# Reading substitutions at an antibody interface with a DUF1858 protein

The target was a DUF1858 domain-containing protein from Tissierellia: MKLEKSTKIGELVEKYPEVKNFLKTLSPEYSNLDNPELFAMMKDIATLEMVAIKGGFEFDELKEKLENFINA

The starting binder was an antibody Fv: VH: QVQLVQSGAEVKKPGSSVKVSCKASGYTFTSFLMNWVRQAPGQGLEYLGIIIDKDGKTNYNEKFKGRVTITADKSTSTAYMELSSLRSEDTAVYYCARLIRIDPSTPLFKYVWGQGTMVTVSS VL: DVVMTQSPLSLPVTLGQPASISCRSSQSLVDNFFFSSLYWFQQRPGQSPRRLIYQVSNRDSGVPDRFSGSGSGTDFTLKISRVEAEDVGVYYCMQDNGYHKTFGQGTKLEIK

The two are predicted to dock like this:
Amino acid sequence: MKLEKSTKIGELVEKYPEVKNFLKTLSPEYSNLDNPELFAMMKDIATLEMVAIKGGFEFDELKEKLENFINA
Amino acid sequence: QVQLVQSGAEVKKPGSSVKVSCKASGYTFTSFLMNWVRQAPGQGLEYLGIIIDKDGKTNYNEKFKGRVTITADKSTSTAYMELSSLRSEDTAVYYCARLIRIDPSTPLFKYVWGQGTMVTVSS
Amino acid sequence: DVVMTQSPLSLPVTLGQPASISCRSSQSLVDNFFFSSLYWFQQRPGQSPRRLIYQVSNRDSGVPDRFSGSGSGTDFTLKISRVEAEDVGVYYCMQDNGYHKTFGQGTKLEIK
Repeated sequence: MKLEKSTKIGELVEKYPEVKNFLKTLSPEYSNLDNPELFAMMKDIATLEMVAIKGGFEFDELKEKLENFINA
Repeated sequence: QVQLVQSGAEVKKPGSSVKVSCKASGYTFTSFLMNWVRQAPGQGLEYLGIIIDKDGKTNYNEKFKGRVTITADKSTSTAYMELSSLRSEDTAVYYCARLIRIDPSTPLFKYVWGQGTMVTVSS
Repeated sequence: DVVMTQSPLSLPVTLGQPASISCRSSQSLVDNFFFSSLYWFQQRPGQSPRRLIYQVSNRDSGVPDRFSGSGSGTDFTLKISRVEAEDVGVYYCMQDNGYHKTFGQGTKLEIK
């Protein structure tokens, strides 16, 4: 799938379920991904741009890490 | 030894502008992300805004929208906050702050604040 | 905007005794955004702020285990199990929705 700033976190995790655990290895700020109630609320709202900001990444930096993981 | 080092104190007249710098020390910017926060004397913390990415995308507290401009220069590892149309109530210490990734191979992070820049607005 | 309200605003505590600071948000922080979460900062006299707690209950690196955060929805608490002299300062909660952040008014902790 094509990773854009507007891509929703739920889209990504649905297609690549292991991405949830991978994100948690990148930043302690992603620990809330383990909370299924919070994830269900945010999955269709939280964009990859917002994910990058929360973890201290620029979007292109996060995108590269995700693409490398997905294509491995 | 990772630090954010800010420019020195400034005294300004009402109606003028101030531009505060915030330079990374002990690491080079890996991203343009920088938050700005202020604190009036004897008062609490107030959020101004953030620069988000290399294209200069920002998000500002609505209270300051139209008066605040946040920029960054990756080649000098320096972020800037400019506040225009200064008023006496803008007298405050201005801080830069961000989450810094210490080690790219592990999730080791430190939330770092600059030392603060006192801006005094008086006639 | 999400308004954060702290209580008490002034907290005199005897050394070695526990302290508790309350923070209430005007909107639930379990909202429609991944990033709406609650942080605690400490500002010692004459110093820049320091992050203590991220995402409600996680201590930042180097923060003593006598500090703990808890809460959900609109009601959050910072606890200090045994107050020490170096804990003097002002404590701020902050909500963070990714783009916008708002702070509580601060709670000044003093040794009486």

Residues are numbered sequentially along each chain, not by an antibody scheme. All structures and binding changes here were predicted computationally rather than observed.

The site mixed hydrophobic target residues, including P28, M50, I53 and F57, with charged ones, including K5, E29, E49, K54 and D60. Each step altered the running best and was compared with it.

## Around target E49 and M50

Predicted binding deteriorated after heavy-chain K57->G. In CDR-H2, the lysine had rested against target E49 and formed a salt bridge with it. Glycine offered neither charge nor reach, and the variant could not be placed reliably on the target. The starting design was retained.

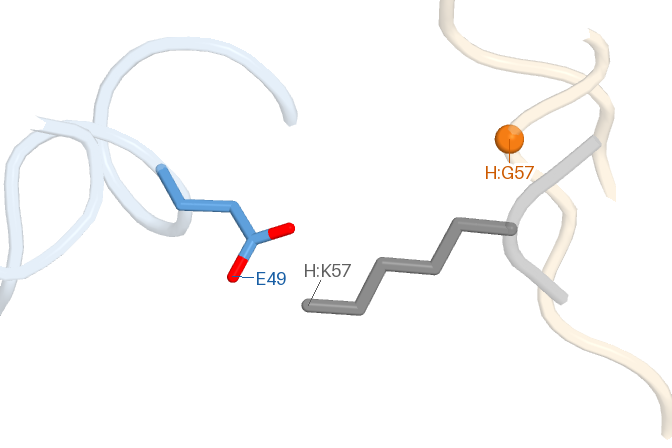
Heavy-chain K57->G beside target E49, with the old side chain in gray, the new residue in orange and the target in blue. These views use one predicted model apiece and draw its polar contacts as dashes; only those that persist from model to model count as bonds in the text.

Light-chain N97->L seemed not to matter for predicted binding. This CDR-L3 asparagine had only grazed target M50, and leucine found no lasting partner, suggesting a peripheral position. Elsewhere, heavy-chain L33 lost contact with target G56. The substitution was not kept.

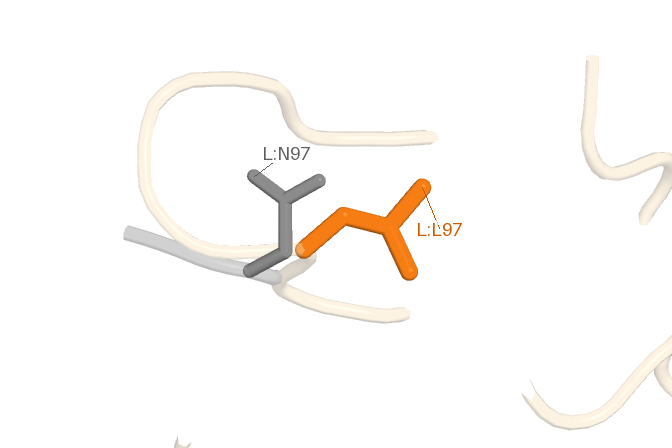
Light-chain N97->L, with no target residue near enough to draw.

Computationally, the binder carrying heavy-chain K57->R and light-chain Y99->N bound less well than the running best. The lysine had paired with target E49, while the tyrosine had hydrogen-bonded to E49 and lain against target M50 and I53. Arginine preserved the charge but changed its geometry, and asparagine lacked the ring's broad surface. No dependable pose emerged, and either substitution could have been responsible. Both were dropped.

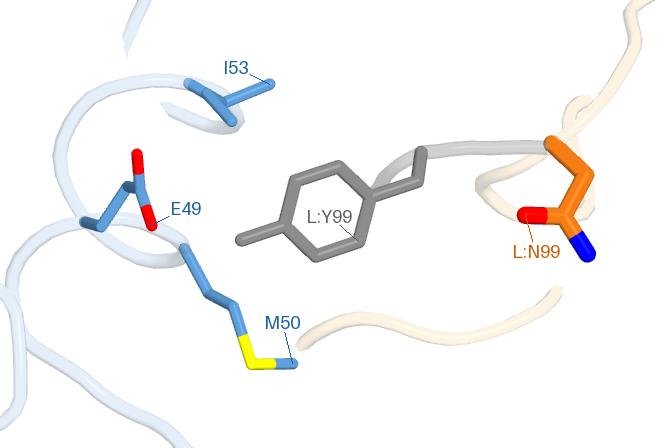
Light-chain Y99->N with target E49, M50 and I53.

## Loops facing target P28, F57 and E58

The heavy-chain S31->M variant was predicted to bind far more tightly and became the running best. In CDR-H1, serine had touched target E58, whereas methionine held no consistent contact. Heavy-chain F32 also lost its backbone hydrogen bond to target E58, and heavy-chain R101 lost its packing against target F57 and its salt bridge to target E61. These contact changes did not explain the gain.

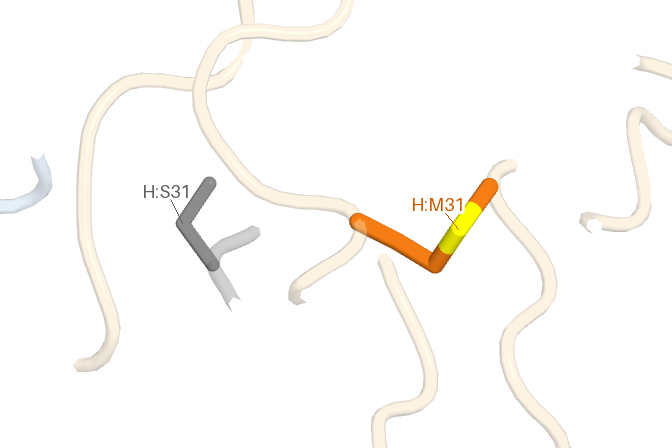
Heavy-chain S31->M, with the old binder overlaid on the new pose and no target residue near enough to draw.

Heavy-chain F109->Q with light-chain F33->M left the binder with weaker expected binding. F109 in CDR-H3 had covered target S27, P28 and F57, but glutamine made no stable contact. The new methionine reached target L38 and made a backbone hydrogen bond to target N32. Other contacts shifted both ways, including loss of the salt bridge between light-chain R51 and target E29. Losing nonpolar contact with P28 may have hurt, though the paired substitutions left the cause open. Neither was kept.

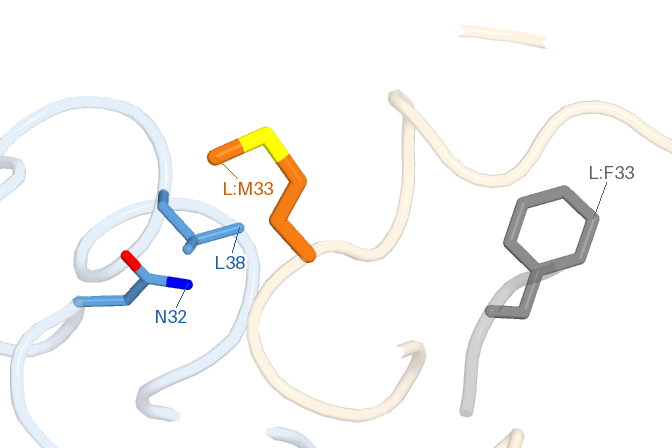
Light-chain F33->M with target N32 and L38, the old binder overlaid on the new pose.

After heavy-chain L33->I and P107->L together, modelled binding deteriorated sharply. L33 had nestled against target I53, G56 and F57, while P107 had skimmed target T25, L26 and P28. The variant had no trustworthy pose and was discarded. Branching nearer the backbone at position 33, or losing proline's restraint on CDR-H3, could each have disturbed the fit.

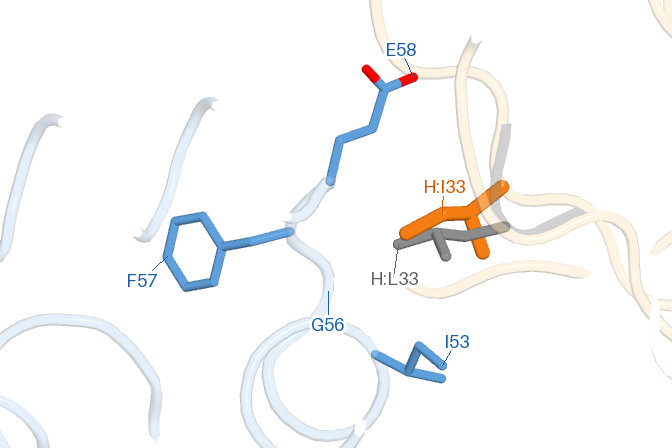
Heavy-chain L33->I with target I53, G56, F57 and E58.

## Partners of the target's acidic side chains

Heavy-chain K57->S seemed to hurt predicted binding and was set aside. The short, neutral serine replaced neither the packing nor the salt bridge with target E49. Together with the glycine result, this suggested that the position needed length and positive charge.

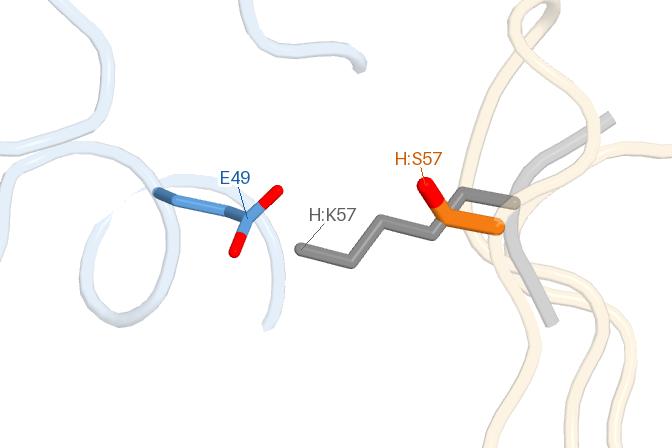
Heavy-chain K57->S with target E49.

The binder carrying light-chain Y39->F compared unfavorably with the running best in computed binding and was not kept. Tyrosine had hydrogen-bonded to target E29, which phenylalanine only brushed, and light-chain Q55 also lost a hydrogen bond to E29. Since only a hydroxyl was removed, that group probably supported a polar network around the glutamate.

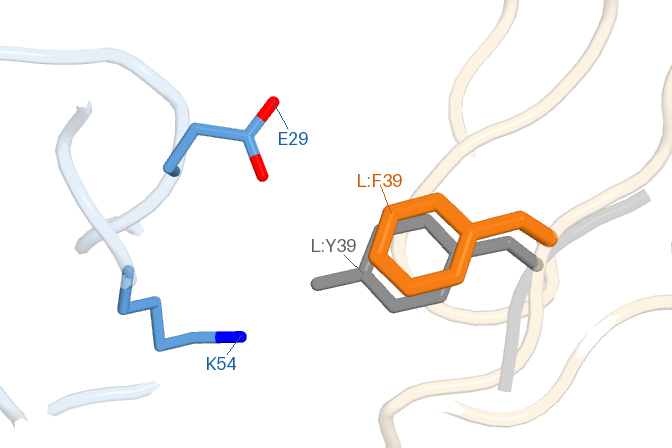
Light-chain Y39->F with target E29 and K54.

The heavy-chain K54->S variant was predicted to bind less tightly, so the lysine stayed. Its salt bridge with target D60 gave way to a faint contact between serine and target E58. Light-chain F35 also lost its backbone hydrogen bond to the target's own K54. Again, a long, positive side chain appeared to suit an acidic partner.

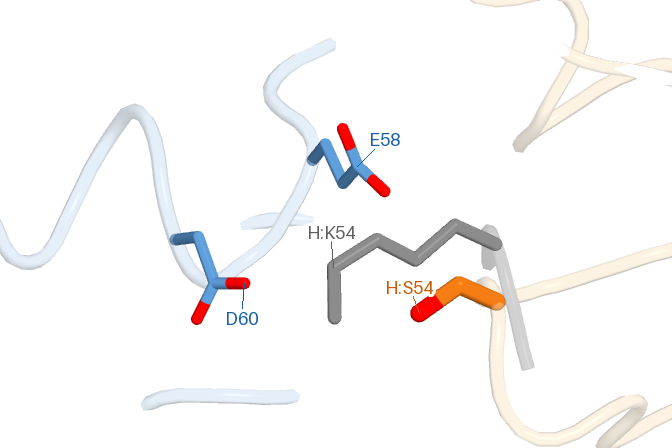
Heavy-chain K54->S with target E58 and D60.

## The target loop around P28 and E29

Heavy-chain F109->V with light-chain N32->I left the binder with tighter predicted binding, and both were carried forward. Valine kept phenylalanine's contact with target P28 but gave up S27 and F57. Meanwhile, heavy-chain L99 reached target G56, and heavy-chain R101 gained packing against target F57 and a hydrogen bond to the backbone of target G55. A smaller nonpolar residue may have let CDR-H3 settle differently. Light-chain position 32 had no persistent target contact before or after, but an indirect contribution could not be excluded.

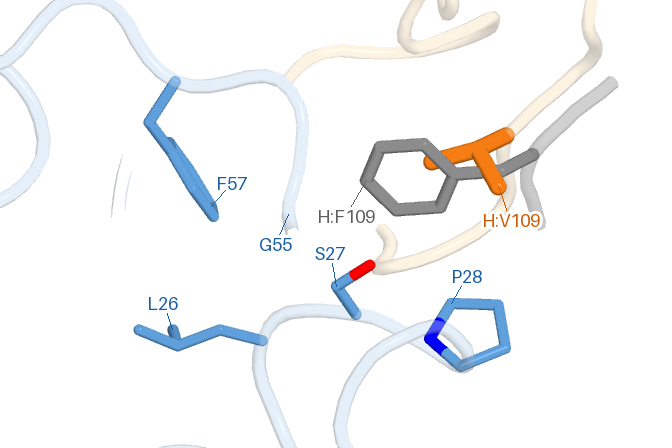
Heavy-chain F109->V with target L26, S27, P28, G55 and F57.

After light-chain Q55->N, predicted binding improved, making this the running best. The shorter CDR-L2 amide kept its hydrogen bond to the backbone of target E29, but traded its other E29 contacts for a hydrogen bond to target K54. Light-chain F35 gained packing against target Y30 and L33, although heavy-chain L99 lost target G56. The new polar partner and broader aromatic packing plausibly outweighed the losses.

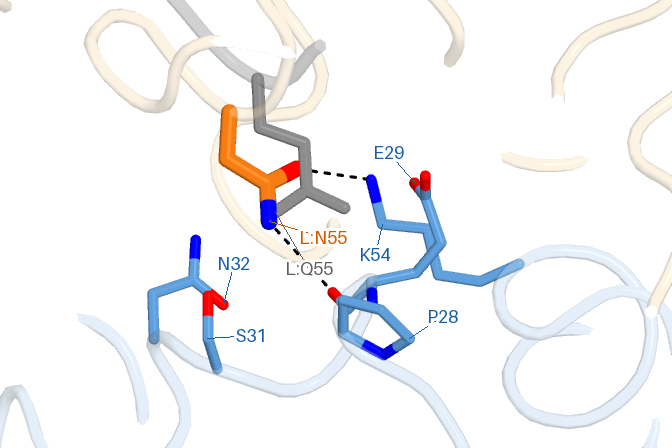
Light-chain Q55->N with target P28, E29, S31, N32 and K54.

## The target patch from I53 to F57

Heavy-chain L33->M appeared to weaken modelled binding and was dropped. Methionine kept leucine's contacts with target I53 and F57 but missed G56, which heavy-chain L99 picked up. Hydrophobicity alone seemed insufficient, with leucine's branched shape probably fitting better.

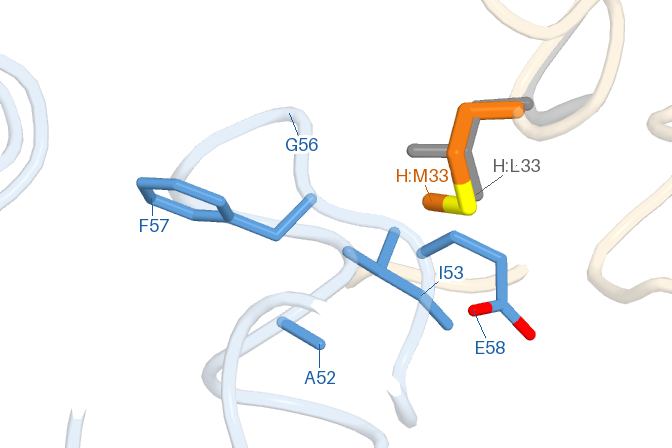
Heavy-chain L33->M with target A52, I53, G56, F57 and E58.

Computationally, the binder carrying heavy-chain L33->K bound far less well than the running best and was rejected. Of leucine's partners, lysine retained only target I53, and light-chain F35 lost target Y30. Placing a charge against this nonpolar patch likely added a cost for shedding water to the lost packing.

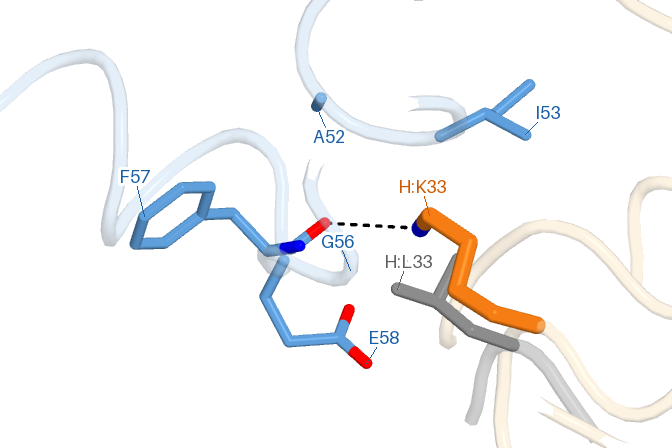
Heavy-chain L33->K with target A52, I53, G56, F57 and E58.

## Heavy-chain loops near target K5 and T25

The heavy-chain D53->E variant was predicted to bind much less tightly, so aspartate stayed. It had formed a salt bridge with target K5 while lying near the like-charged target E49. The longer glutamate may have spoiled that pairing or increased repulsion, but without a reliable pose this remained conjecture.

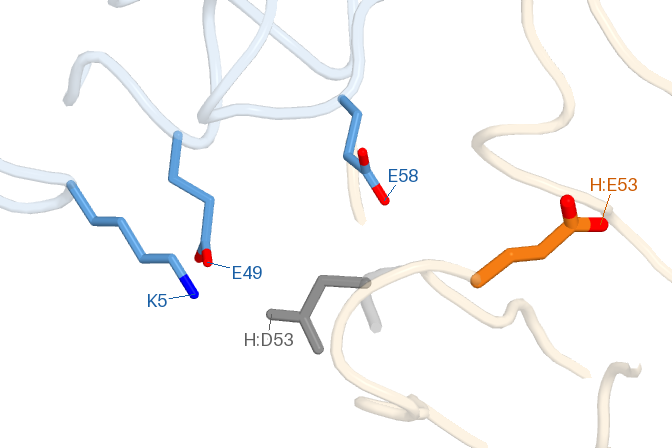
Heavy-chain D53->E with target K5, E49 and E58, the variant overlaid on the earlier design's pose.

Heavy-chain P107->V left the binder with far weaker expected binding and was not adopted. Proline had only skimmed target T25 through P28, and valine did much the same, missing S27. Elsewhere in CDR-H3, heavy-chain L99 lost target E29 and G55, while heavy-chain I100 gained those residues and G56. This shift suggested that proline mattered through loop shape, consistent with the earlier step that placed leucine here.

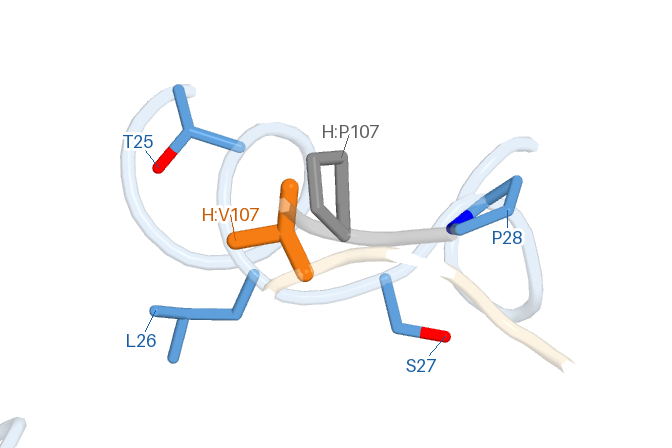
Heavy-chain P107->V with target T25, L26, S27 and P28.

## The interface as a whole

The overall best carried heavy-chain S31->M and F109->V with light-chain N32->I and Q55->N. It had a confidently modelled interface and was predicted to bind far better than the start.

Its sequence was: VH: QVQLVQSGAEVKKPGSSVKVSCKASGYTFTMFLMNWVRQAPGQGLEYLGIIIDKDGKTNYNEKFKGRVTITADKSTSTAYMELSSLRSEDTAVYYCARLIRIDPSTPLVKYVWGQGTMVTVSS VL: DVVMTQSPLSLPVTLGQPASISCRSSQSLVDIFFFSSLYWFQQRPGQSPRRLIYNVSNRDSGVPDRFSGSGSGTDFTLKISRVEAEDVGVYYCMQDNGYHKTFGQGTKLEIK

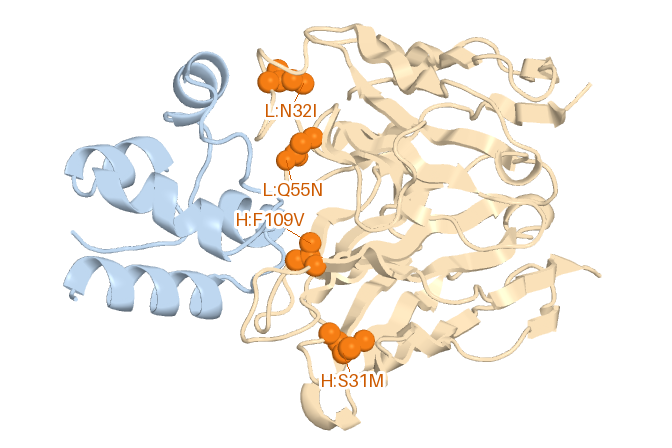
The final complex, with the target pale blue, the binder pale orange and side chains differing from the start as orange spheres.

In the heavy chain, the predictions favored lysines at 54 and 57 facing target D60 and E49, and a short acid at 53 facing target K5. They favored leucine at 33 against target I53, G56 and F57, and proline at 107. Methionine at heavy-chain 31 brought a large but unexplained gain, while valine at heavy-chain 109, against target P28, was supported only together with light-chain I32.

In the light chain, they favored the Y39 hydroxyl and a short amide at 55 around target E29 and K54. Aromatic light-chain F34, F35 and Y99 covered hydrophobic target surface, though their contributions were never isolated.

The predictions argued against trimming the salt-bridging lysines, putting charge on the target's I53 patch, or replacing heavy-chain P107. Even conservative substitutions, such as removing the hydroxyl of light-chain Y39 or lengthening heavy-chain D53, cost predicted binding.